# Changing a minibinder against a bacterial methyltransferase family protein

Our target was a bacterial methyltransferase family protein.

Target sequence: MTNSTLNFEHSAQYWDDRYRLQGNSGAGSYGCLADFKAETINRFVDEKNIQSVIEFGCGDGNQLSLSRYPRYTGFDVSEYALQRCINRFASDPTKDFYHVNKWDRQQADLTLSLDVLYHLIEESVFEKYMETLFAAAKKFVIIYSSNDEQLNHLLSGHVKHVRHRKFTDWIISNMADKWGFHDLIPNQYPFDIHDQINTSFADFYIFHRME

Starting binder: MREARREVLERIRRALRFLARRSPFPSEVDRFFEELREASASGRPESIIEIAERLIDFLRREADSSDNSFFPLILKSLEYALSKFERARRRARR

Here is the predicted structure of the unmutated complex.
């Protein structure tokens, strides 16, 4: 079951509980980290004349509030996060939000995965998420994530909702017949264990669809 | 044909920017950048295609002997752009 196998049983329960208890999407969706992501993606959307965007993992909507998309659809596993987004953007007809189980092969020019991959603990959840992310994209995929499994050792194994992977290996093995490398954009705030709020281990990885 | 050639040029630039940031081949990358500058200065657009072919050959050699996971994806993007140029060139000859 393609859409229902975006099942985030343990991962999804963690995030749904976090939003239910009035938590947020985390430091990466606020401050300078959010500003950098928005500036970079907004520039890409303008330069490539992107007309439609789908995001898998839209969170509480703070990152999205900084964005300029002609048309946007956000998918998430948390009903609480979705309700926050629906409320926040209630007067904006360019934005829609759905639970991931409502994805039924809709496509957009660009799909986004921003700070999501290292939260997909279960291997089957990760693989289904990646398949969906690329299947929903007509032209480009943007991933903002770590790409180094050694970070699991450096950042302590006590963070149960985080698992770093070298996700590009998966892309090479599964998507290289139709997808190519477009760009890598290093983040402006390289990770510093002593300032985890204002720094990140993620970079932008951009892939283009080959016809 | 001009559009297809511009795409090849753009893929060369993106590949070289990545290689400059992430590869252990600074001398080779610098040489490719210099060739690209010379091709632009000379106004000989066929030089862009020759640079792409040499860059493809370089990436093929190093993809097999390197743990650089991006080389196969970069190679596919360059090959795709070059094949589009070749198809456009064949149509223009008719």
């Amino acid at each position: 079951m393609t859409n229902s196998t975006l099942n985030f049983e343990h991962s999804a329960q963690y995030w749904d509980d976090r939003y239910r208890l009035q938590g947020n999407s985390g430091a990466g969706s606020y401050g300078c980290l959010a500003d950098f992501k928005a500036e970079t993606i907004n520039r890409f959307v303008d330069e490539k004349n992107i007309q439609s965007v789908i995001e898998f993992g839209c969170g509480d909507g703070n990152q999205l509030s900084l964005s300029r998309y002609p048309r946007y659809t956000g998918f998430d596993v948390s009903e609480y996060a979705l309700q926050r987004c629906i409320n926040r953007f209630a007067s904006d007809p360019t934005k829609d939000f759905y639970h991931v189980n409502k994805w039924d092969r809709q496509q957009a020019d660009l799909t986004l995965s921003l700070d999501v991959l290292y939260h997909l603990i279960e291997e089957s959840v990760f693989e289904k998420y990646m398949e969906t992310l690329f299947a929903a994209a007509k032209k480009f995929v943007i991933i903002y994530s770590s790409n180094d499994e050694q970070l699991n050792h450096l950042l302590s194994g006590h963070v149960k909702h985080v698992r770093h992977r070298k996700f590009t290996d998966w892309i090479i093995s599964n998507m290289a017949d139709k997808w190519g490398f477009h760009d890598l954009i290093p983040n402006q705030y390289p990770f510093d264990i002593h300032d985890q709020i204002n720094t990140s281990f993620a970079d932008f990885y951009i892939f283009h669809r080959m016809e | 044909m001009r559009e297809a050639r511009r795409e090849v040029l753009e893929r060369i630039r993106r590949a070289l920017r990545f290689l400059a940031r992430r590869s252990p081949f600074p001398s080779e990358v610098d040489r490719f950048f210099e060739e690209l500058r010379e091709a632009s200065a000379s106004g000989r657009p066929e030089s862009i295609i020759e640079i792409a072919e040499r860059l493809i050959d370089f990436l093929r050699r190093e993809a097999d002997s390197s743990d650089n996971s991006f080389f196969p994806l970069i190679l596919k993007s360059l090959e795709y752009a070059l094949s589009k140029f070749e198809r456009a060139r064949r149509r223009a000859r008719r």

Every structure and binding outcome here was computed, not measured.

## Arg11→Ala, Phe70→Tyr and Tyr80→Arg

In the binder's first helix, Arg11 touched target His182 and His208. In its fourth, Phe70 lay against target Thr168, Phe181, Tyr205 and Phe207, and Tyr80 reached Met210 and Glu211.

Relative to the starting design, these changes sharply lowered predicted affinity. No reliable bound arrangement emerged, so we could not single out a cause.

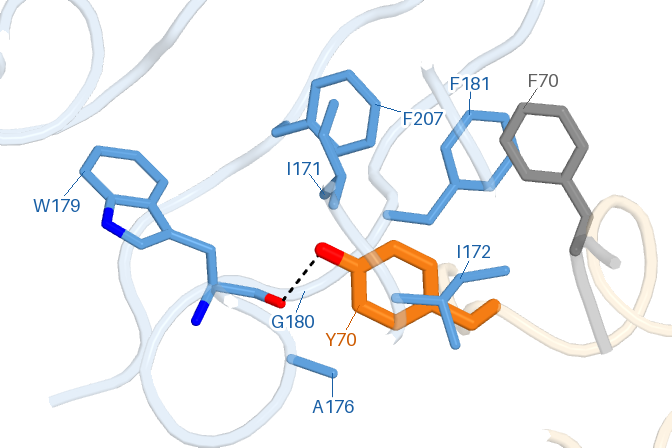
Phe70→Tyr near target Ile172, Phe181 and Phe207, with the old side chain gray, the new one orange and target residues blue. Here and below, any dashes link polar atoms that lie close in one sampled model; some don't hold up in repeat predictions, and the text doesn't count them.

## Glu10→Asp and Tyr80→His

Binder Glu10, in the first helix, had no lasting target contact. Tyr80 rested on target Met210 and hydrogen-bonded to the Glu211 backbone.

This pair was expected to improve binding, and the mutant became the current lead. Asp10 also made no lasting contact, while His80 both touched Met210 and bonded to its backbone. The smaller ring may have suited that loop, though neither change was tested alone.

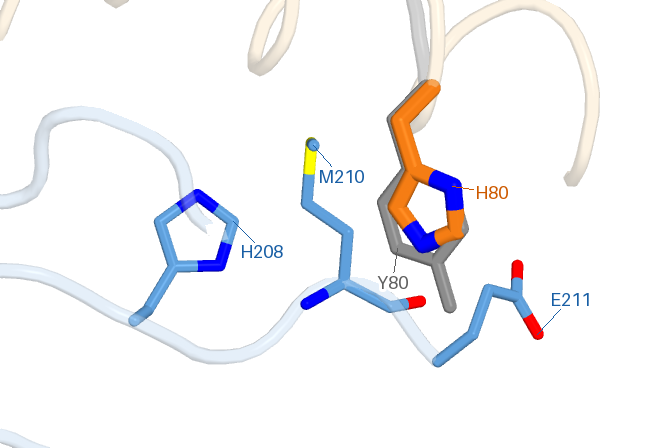
Tyr80→His beside target His208, Met210 and Glu211.

## Arg21→Phe, Phe70→Met and Leu73→Phe

Binder Arg21, in the first helix, touched target Pro186 and bonded to the Leu184 backbone. Phe70 and Leu73 shared a largely hydrophobic patch around target Phe181, where a helix meets the sheet.

Predicted affinity declined steeply from the current lead. Phe21 could not make the backbone bond, Met70 lost target Tyr205, and Phe73 kept leucine's neighbors but not its backbone bond to Phe181. Any of these might have contributed.

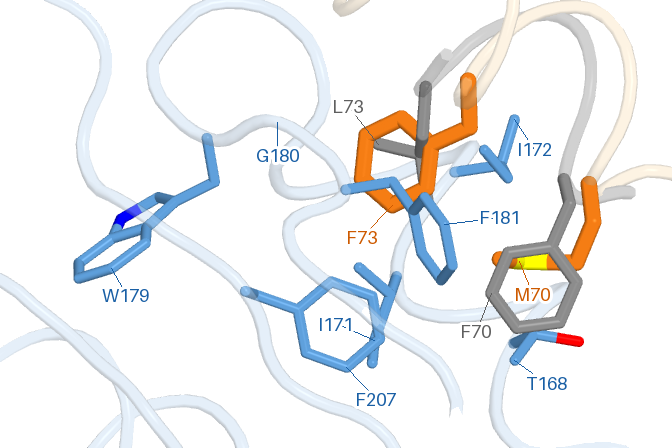
Leu73→Phe and Phe70→Met among target Thr168, Ile172, Phe181 and Phe207.

## Leu73→Ala

Binder Leu73 nestled among target Ile171, Ile172, Ala176, Gly180, Phe181 and Phe207.

The computed verdict was a heavy loss, with no dependable placement of the binder. Alanine's methyl group probably left this hydrophobic hollow unfilled.

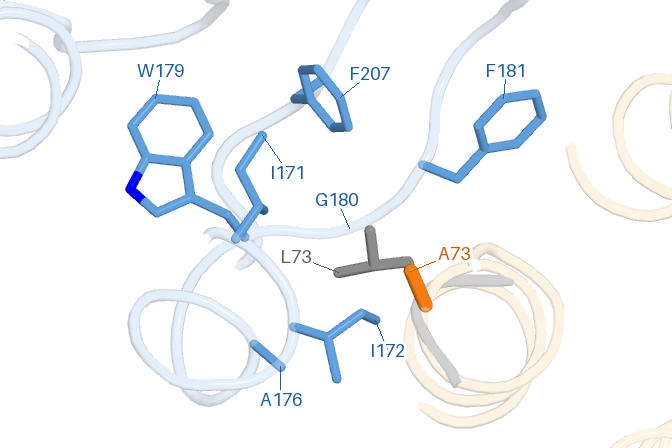
Leu73→Ala, laid onto the earlier design's pose, near target Ile171, Ile172, Phe181 and Phe207.

## Arg17→His and Ser69→Arg

Binder Arg17, in the first helix, formed a salt bridge with target Asp183. Ser69, in the fourth, bonded to target Thr168 and touched Asp169.

Together these changes were expected to lower affinity. His17 found no stable partner, Arg69 only grazed target Asp169 and Ile172, and binder Leu73 lost its backbone bond. Polar contacts had apparently been given up without replacement.

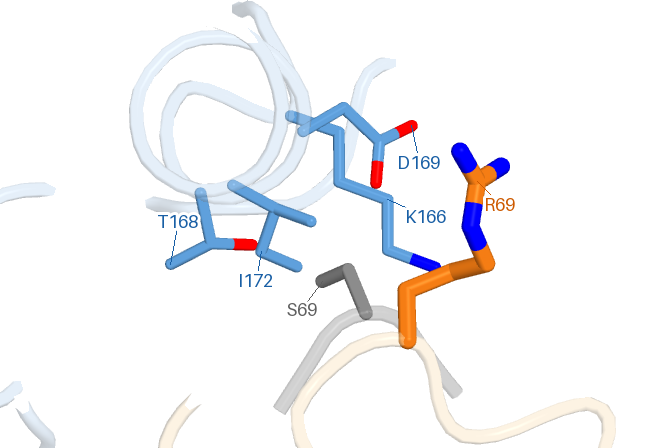
Ser69→Arg beside target Thr168, Asp169 and Ile172.

## Arg21→Glu and Phe70→Tyr

Binder Arg21 bonded to the target's Leu184 backbone, and Phe70 touched target Thr168, Phe181 and Tyr205.

In this mutant, modelled binding was much weaker than in the current lead. Glu21 stayed near Leu184 and Pro186 without the bond, and Tyr70 retained only Thr168. Both mutants carrying Tyr70 had fared badly, suggesting that its hydroxyl fitted poorly, but each carried other changes.

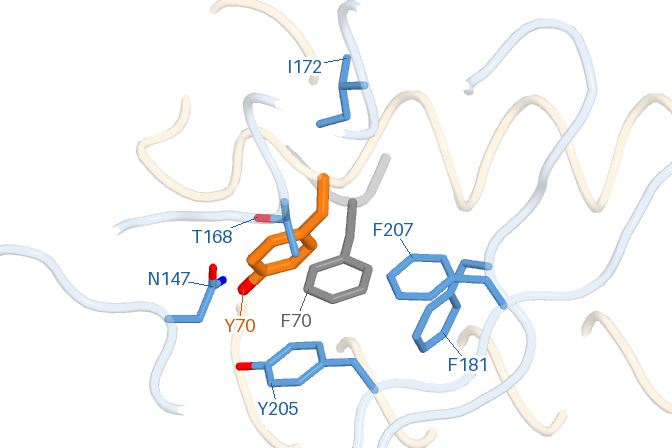
Phe70→Tyr near target Thr168, Phe181, Tyr205 and Phe207.

## Arg14→Gly, Arg17→His and Ser69→Arg

Binder Arg14, in the first helix, engaged target His182 and Asp183 but sat near the like-charged Lys48. Arg17 also paired with Asp183, and Ser69 bonded to target Thr168.

Against the current lead, this trio raised predicted affinity, and all three changes were carried forward. Gly14 hardly met the target, yet His17 now bonded to Asp183, Arg69 touched target Ile172 and bonded to Ser173, and binder Asp10 gained a salt bridge with Lys48.

The other two changes had lost ground without Gly14, so it made the difference in this setting. Removing arginine probably relieved repulsion and let its neighbors settle.

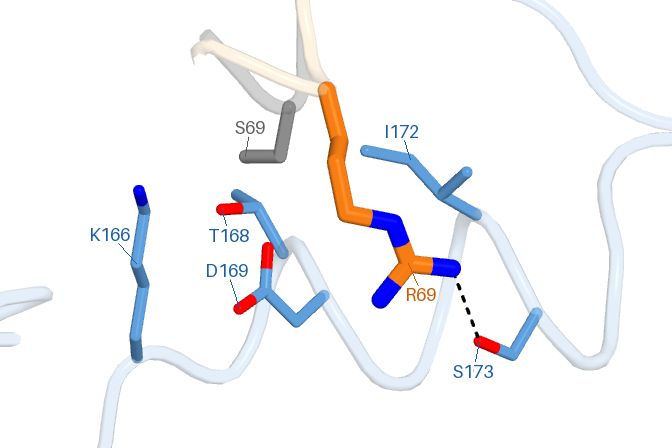
Ser69→Arg beside target Asp169, Ile172 and Ser173.

## Lys76→Asn

Binder Lys76, in the fourth helix, bonded to the backbone of target Ala176 and leaned on Met210.

The change was expected to leave binding about as it was, and we kept the current lead. Asn76 preserved both interactions, although binder Arg21, Arg22 and Arg69 lost contacts. A positive charge seemed unnecessary here.

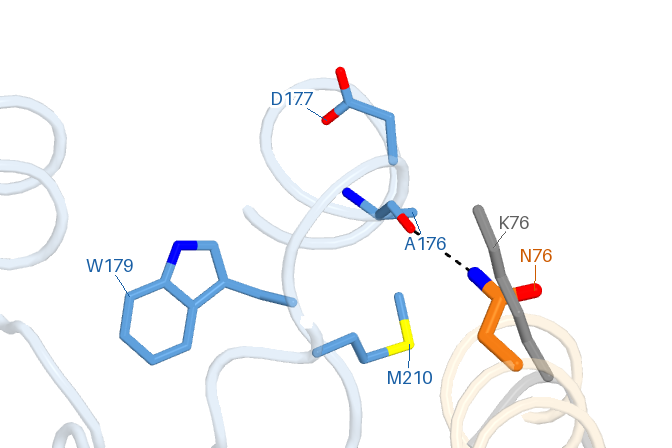
Lys76→Asn near target Ala176, Asp177 and Met210.

## Leu73→Phe

Binder Leu73 now touched target Ile172, Ala176, Gly180, Phe181 and Phe207.

Predicted affinity improved, making this mutant the current lead. Phe73 kept those neighbors and reached target Trp179, probably filling the hollow that alanine had left open even better than leucine did. The earlier loss involving Phe73 therefore more likely came from its companion changes or its different background.

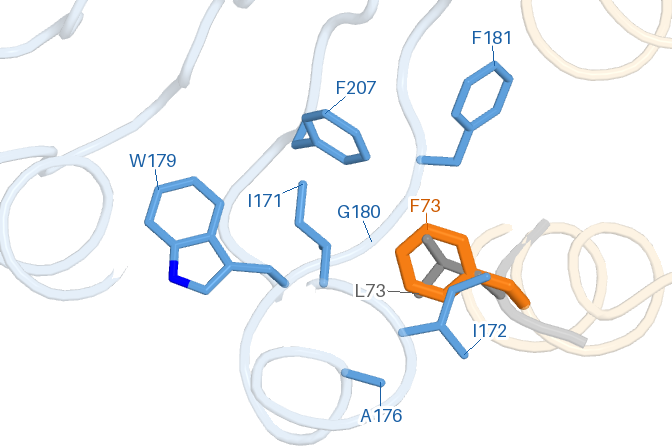
Leu73→Phe among target Ile172, Ala176, Trp179, Phe181 and Phe207.

## Lys76→Val and Lys84→Leu

Binder Lys76 bonded to target Ala176 and touched Met210. Lys84, farther along the same helix, had no persistent contact.

The computed result was a large loss, and the complex could not be modelled with confidence. Unlike lysine or asparagine, valine has no side-chain hydrogen-bond donor for the Ala176 backbone. That was a plausible cause, but we could not exclude Leu84.

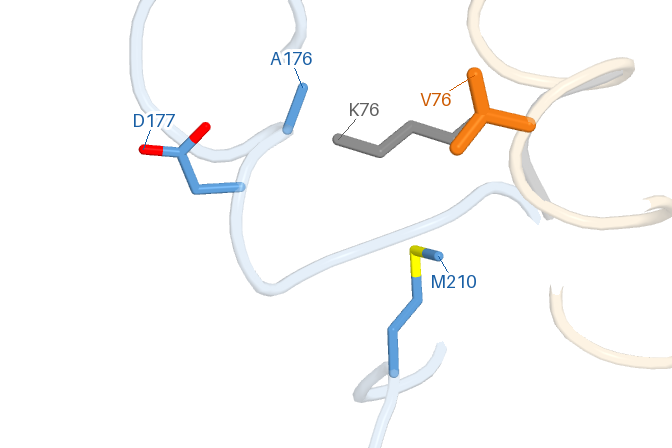
Lys76→Val, laid onto the earlier design's pose, near target Ala176, Asp177 and Met210.

## Ile74→Pro

Binder Ile74, within the fourth helix, rested against target Phe181.

Proline here was expected to lower affinity. It still touched Phe181, but binder Arg69 lost target Ile172, and binder Ser77 lost its bond to target His208. Lacking a backbone amide hydrogen, proline probably distorted the helix.

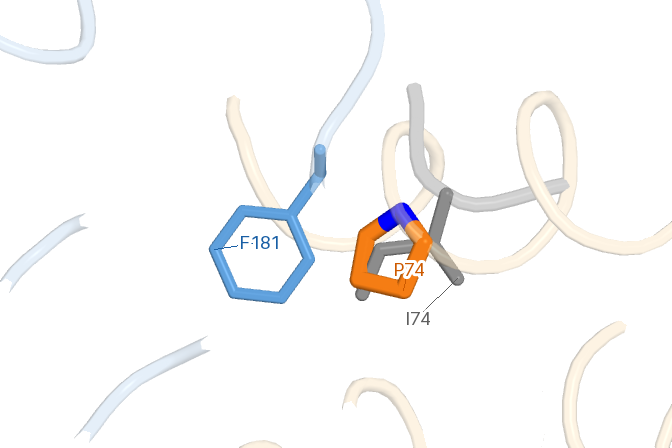
Ile74→Pro beside target Phe181.

## Phe18→Met and Arg69→Trp

Binder Phe18, in the first helix, touched target Phe181. Arg69 lay along target Ile172 and bonded to Ser173.

This mutant was predicted to bind far more weakly than the current lead. Met18 reached target Phe181 and Tyr205, while Trp69 touched Thr168 and Ile172 without the Ser173 bond. Binder Phe70 also lost Phe181, and Phe73 traded target Trp179 for Ile171. Either change could have unsettled the aromatic cluster.

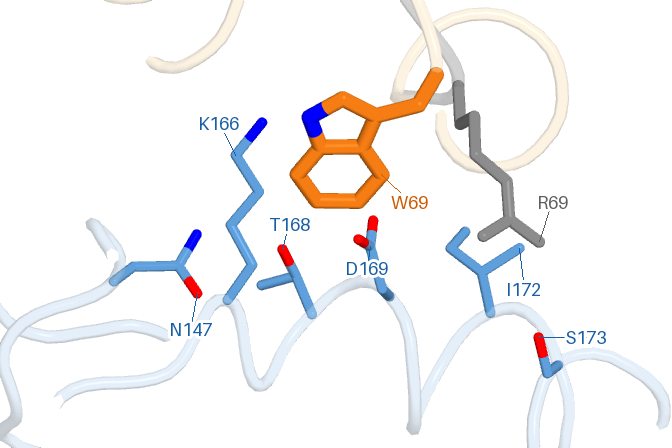
Arg69→Trp near target Thr168, Asp169, Ile172 and Ser173.

## Arg11→Gln

Binder Arg11 bonded to target His182 and lay against His208.

Glutamine kept predicted affinity near that of the current lead and was not adopted. It bonded to His208 and the target's Phe181 backbone, while binder Ser77 lost its own His208 bond. Such exchanges may have roughly cancelled.

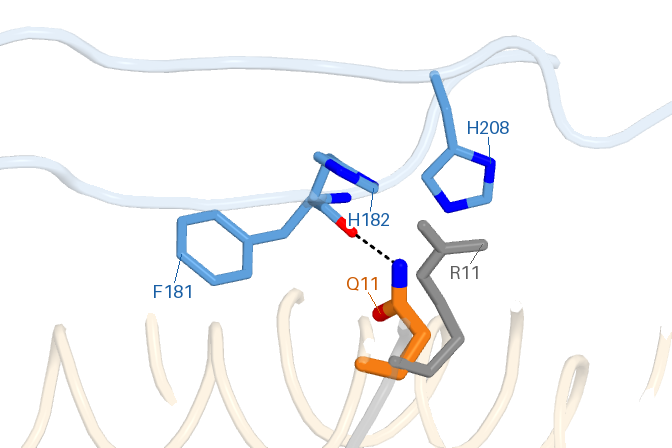
Arg11→Gln beside target Phe181, His182 and His208.

## His17→Asn and Arg22→Gln

Binder His17 touched and hydrogen-bonded to target Asp183. Arg22, in the same helix, bonded to target Tyr205.

The pair was expected to leave binding essentially unchanged, so the current lead stood. Asn17 kept the Asp183 bond, whereas Gln22 had no regular partner. An amide apparently could stand in for histidine, and the Tyr205 bond seemed dispensable.

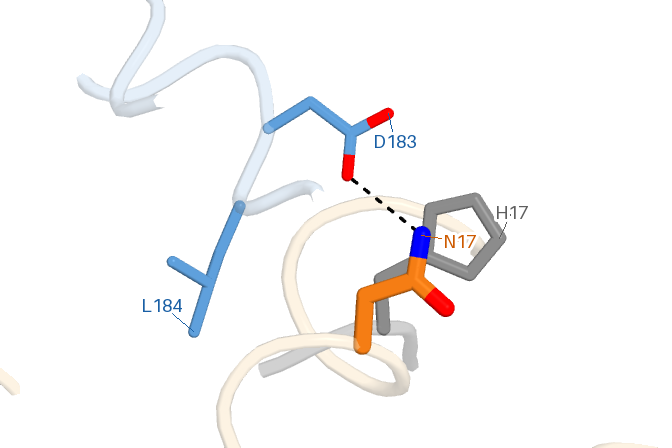
His17→Asn near target Asp183 and Leu184.

## Ala15→Ser, Glu62→Val and Asp64→Ala

Binder Ala15 sat in the first helix, and Glu62 and Asp64 in the third. None consistently touched the target.

Predicted affinity showed no real departure from the current lead, which we retained. Ser15 just brushed target Phe181, and the other two stayed out of contact, which probably explained the indifference.

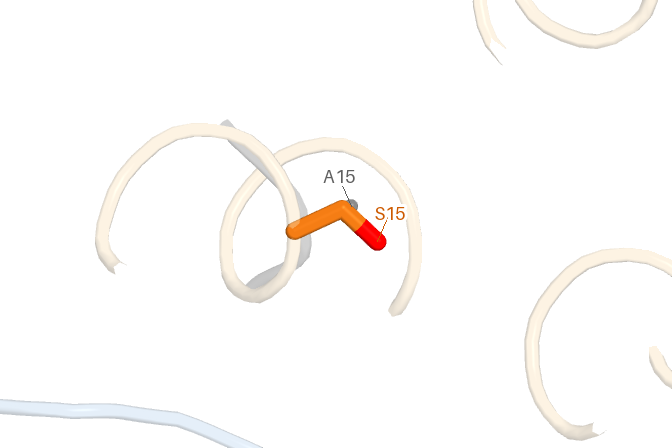
Ala15→Ser, with no target residue close enough to be drawn.

## Arg11→Ser and Arg22→Gln

Binder Arg11 engaged target His182 and His208, and Arg22 bonded to target Tyr205.

The computed verdict was neutral, and neither change was kept. Both new residues lacked lasting contacts, and binder Ser77 again lost its His208 bond. These polar interactions evidently mattered little, making Ala11 a less likely cause of the first mutant's loss.

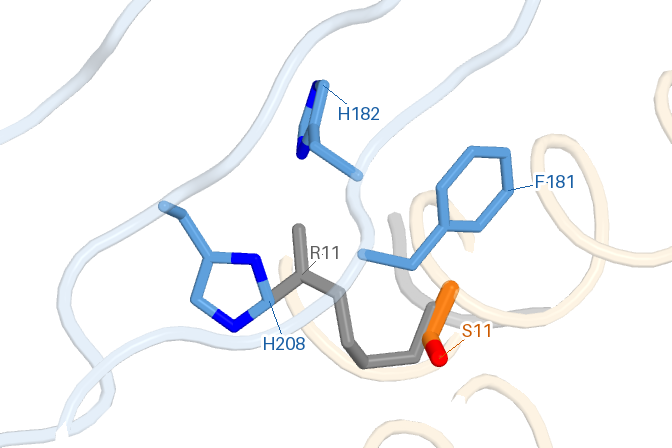
Arg11→Ser near target Phe181, His182 and His208.

## His17→Lys

Binder His17 lay against target Asp183 and hydrogen-bonded to it.

Lysine here was expected to lower affinity, and the current lead stayed. Lys17 still touched Asp183 and formed a salt bridge, so the contacts alone did not explain the loss. Perhaps the compact histidine and asparagine fitted better than a long, flexible chain.

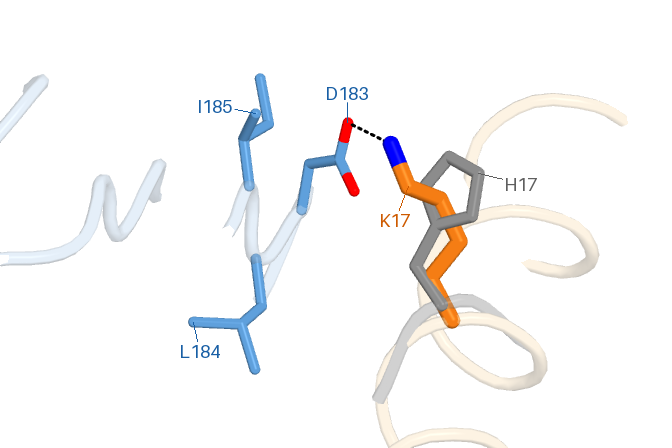
His17→Lys beside target Asp183, Leu184 and Ile185.

## What the predictions favored

The best design carried Glu10→Asp, Arg14→Gly, Arg17→His, Ser69→Arg, Leu73→Phe and Tyr80→His. It was predicted to bind far better than the start, with a confidently modelled interface.

Final binder: MREARREVLDRIRGALHFLARRSPFPSEVDRFFEELREASASGRPESIIEIAERLIDFLRREADSSDNRFFPFILKSLEHALSKFERARRRARR

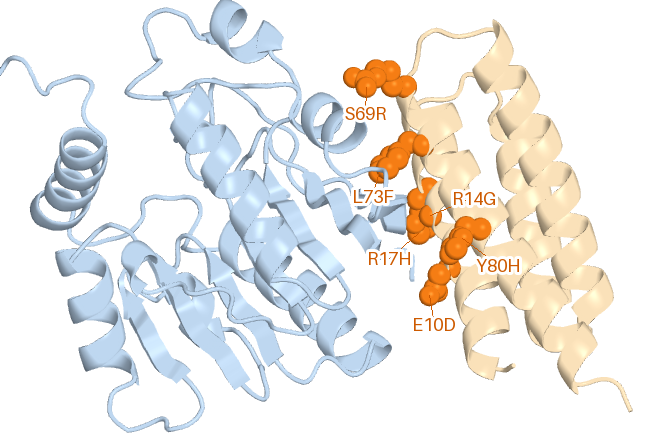
The whole final complex, with the target pale blue, the binder pale orange and side chains that differ from the start as orange spheres.

Above all, the predictions favored hydrophobic coverage of the target's patch around Ile172, Phe181 and Phe207. Binder position 73 needed bulk, with phenylalanine ahead of leucine and alanine far behind. Phe18, Phe70 and Ile74 completed the cluster, although the evidence for keeping those two phenylalanines came only from combined changes.

Around that core, the favored binder offered Asp10 to target Lys48, with glycine replacing the nearby Arg14. It had a compact hydrogen-bonding residue at 17 for target Asp183 and a donor at 76 for the target's Ala176 backbone. Less certainly, it benefited from Arg21 near target Leu184 and Asp203, Arg69 at target Ser173, and His80 on target Met210. Binder positions 11, 15, 22, 62 and 64 tolerated the changes in the neutral mutants.

The predictions argued against a small side chain at binder position 73, proline at 74, lysine at 17 and, tentatively, valine at 76 or a positive charge facing the target's Lys48.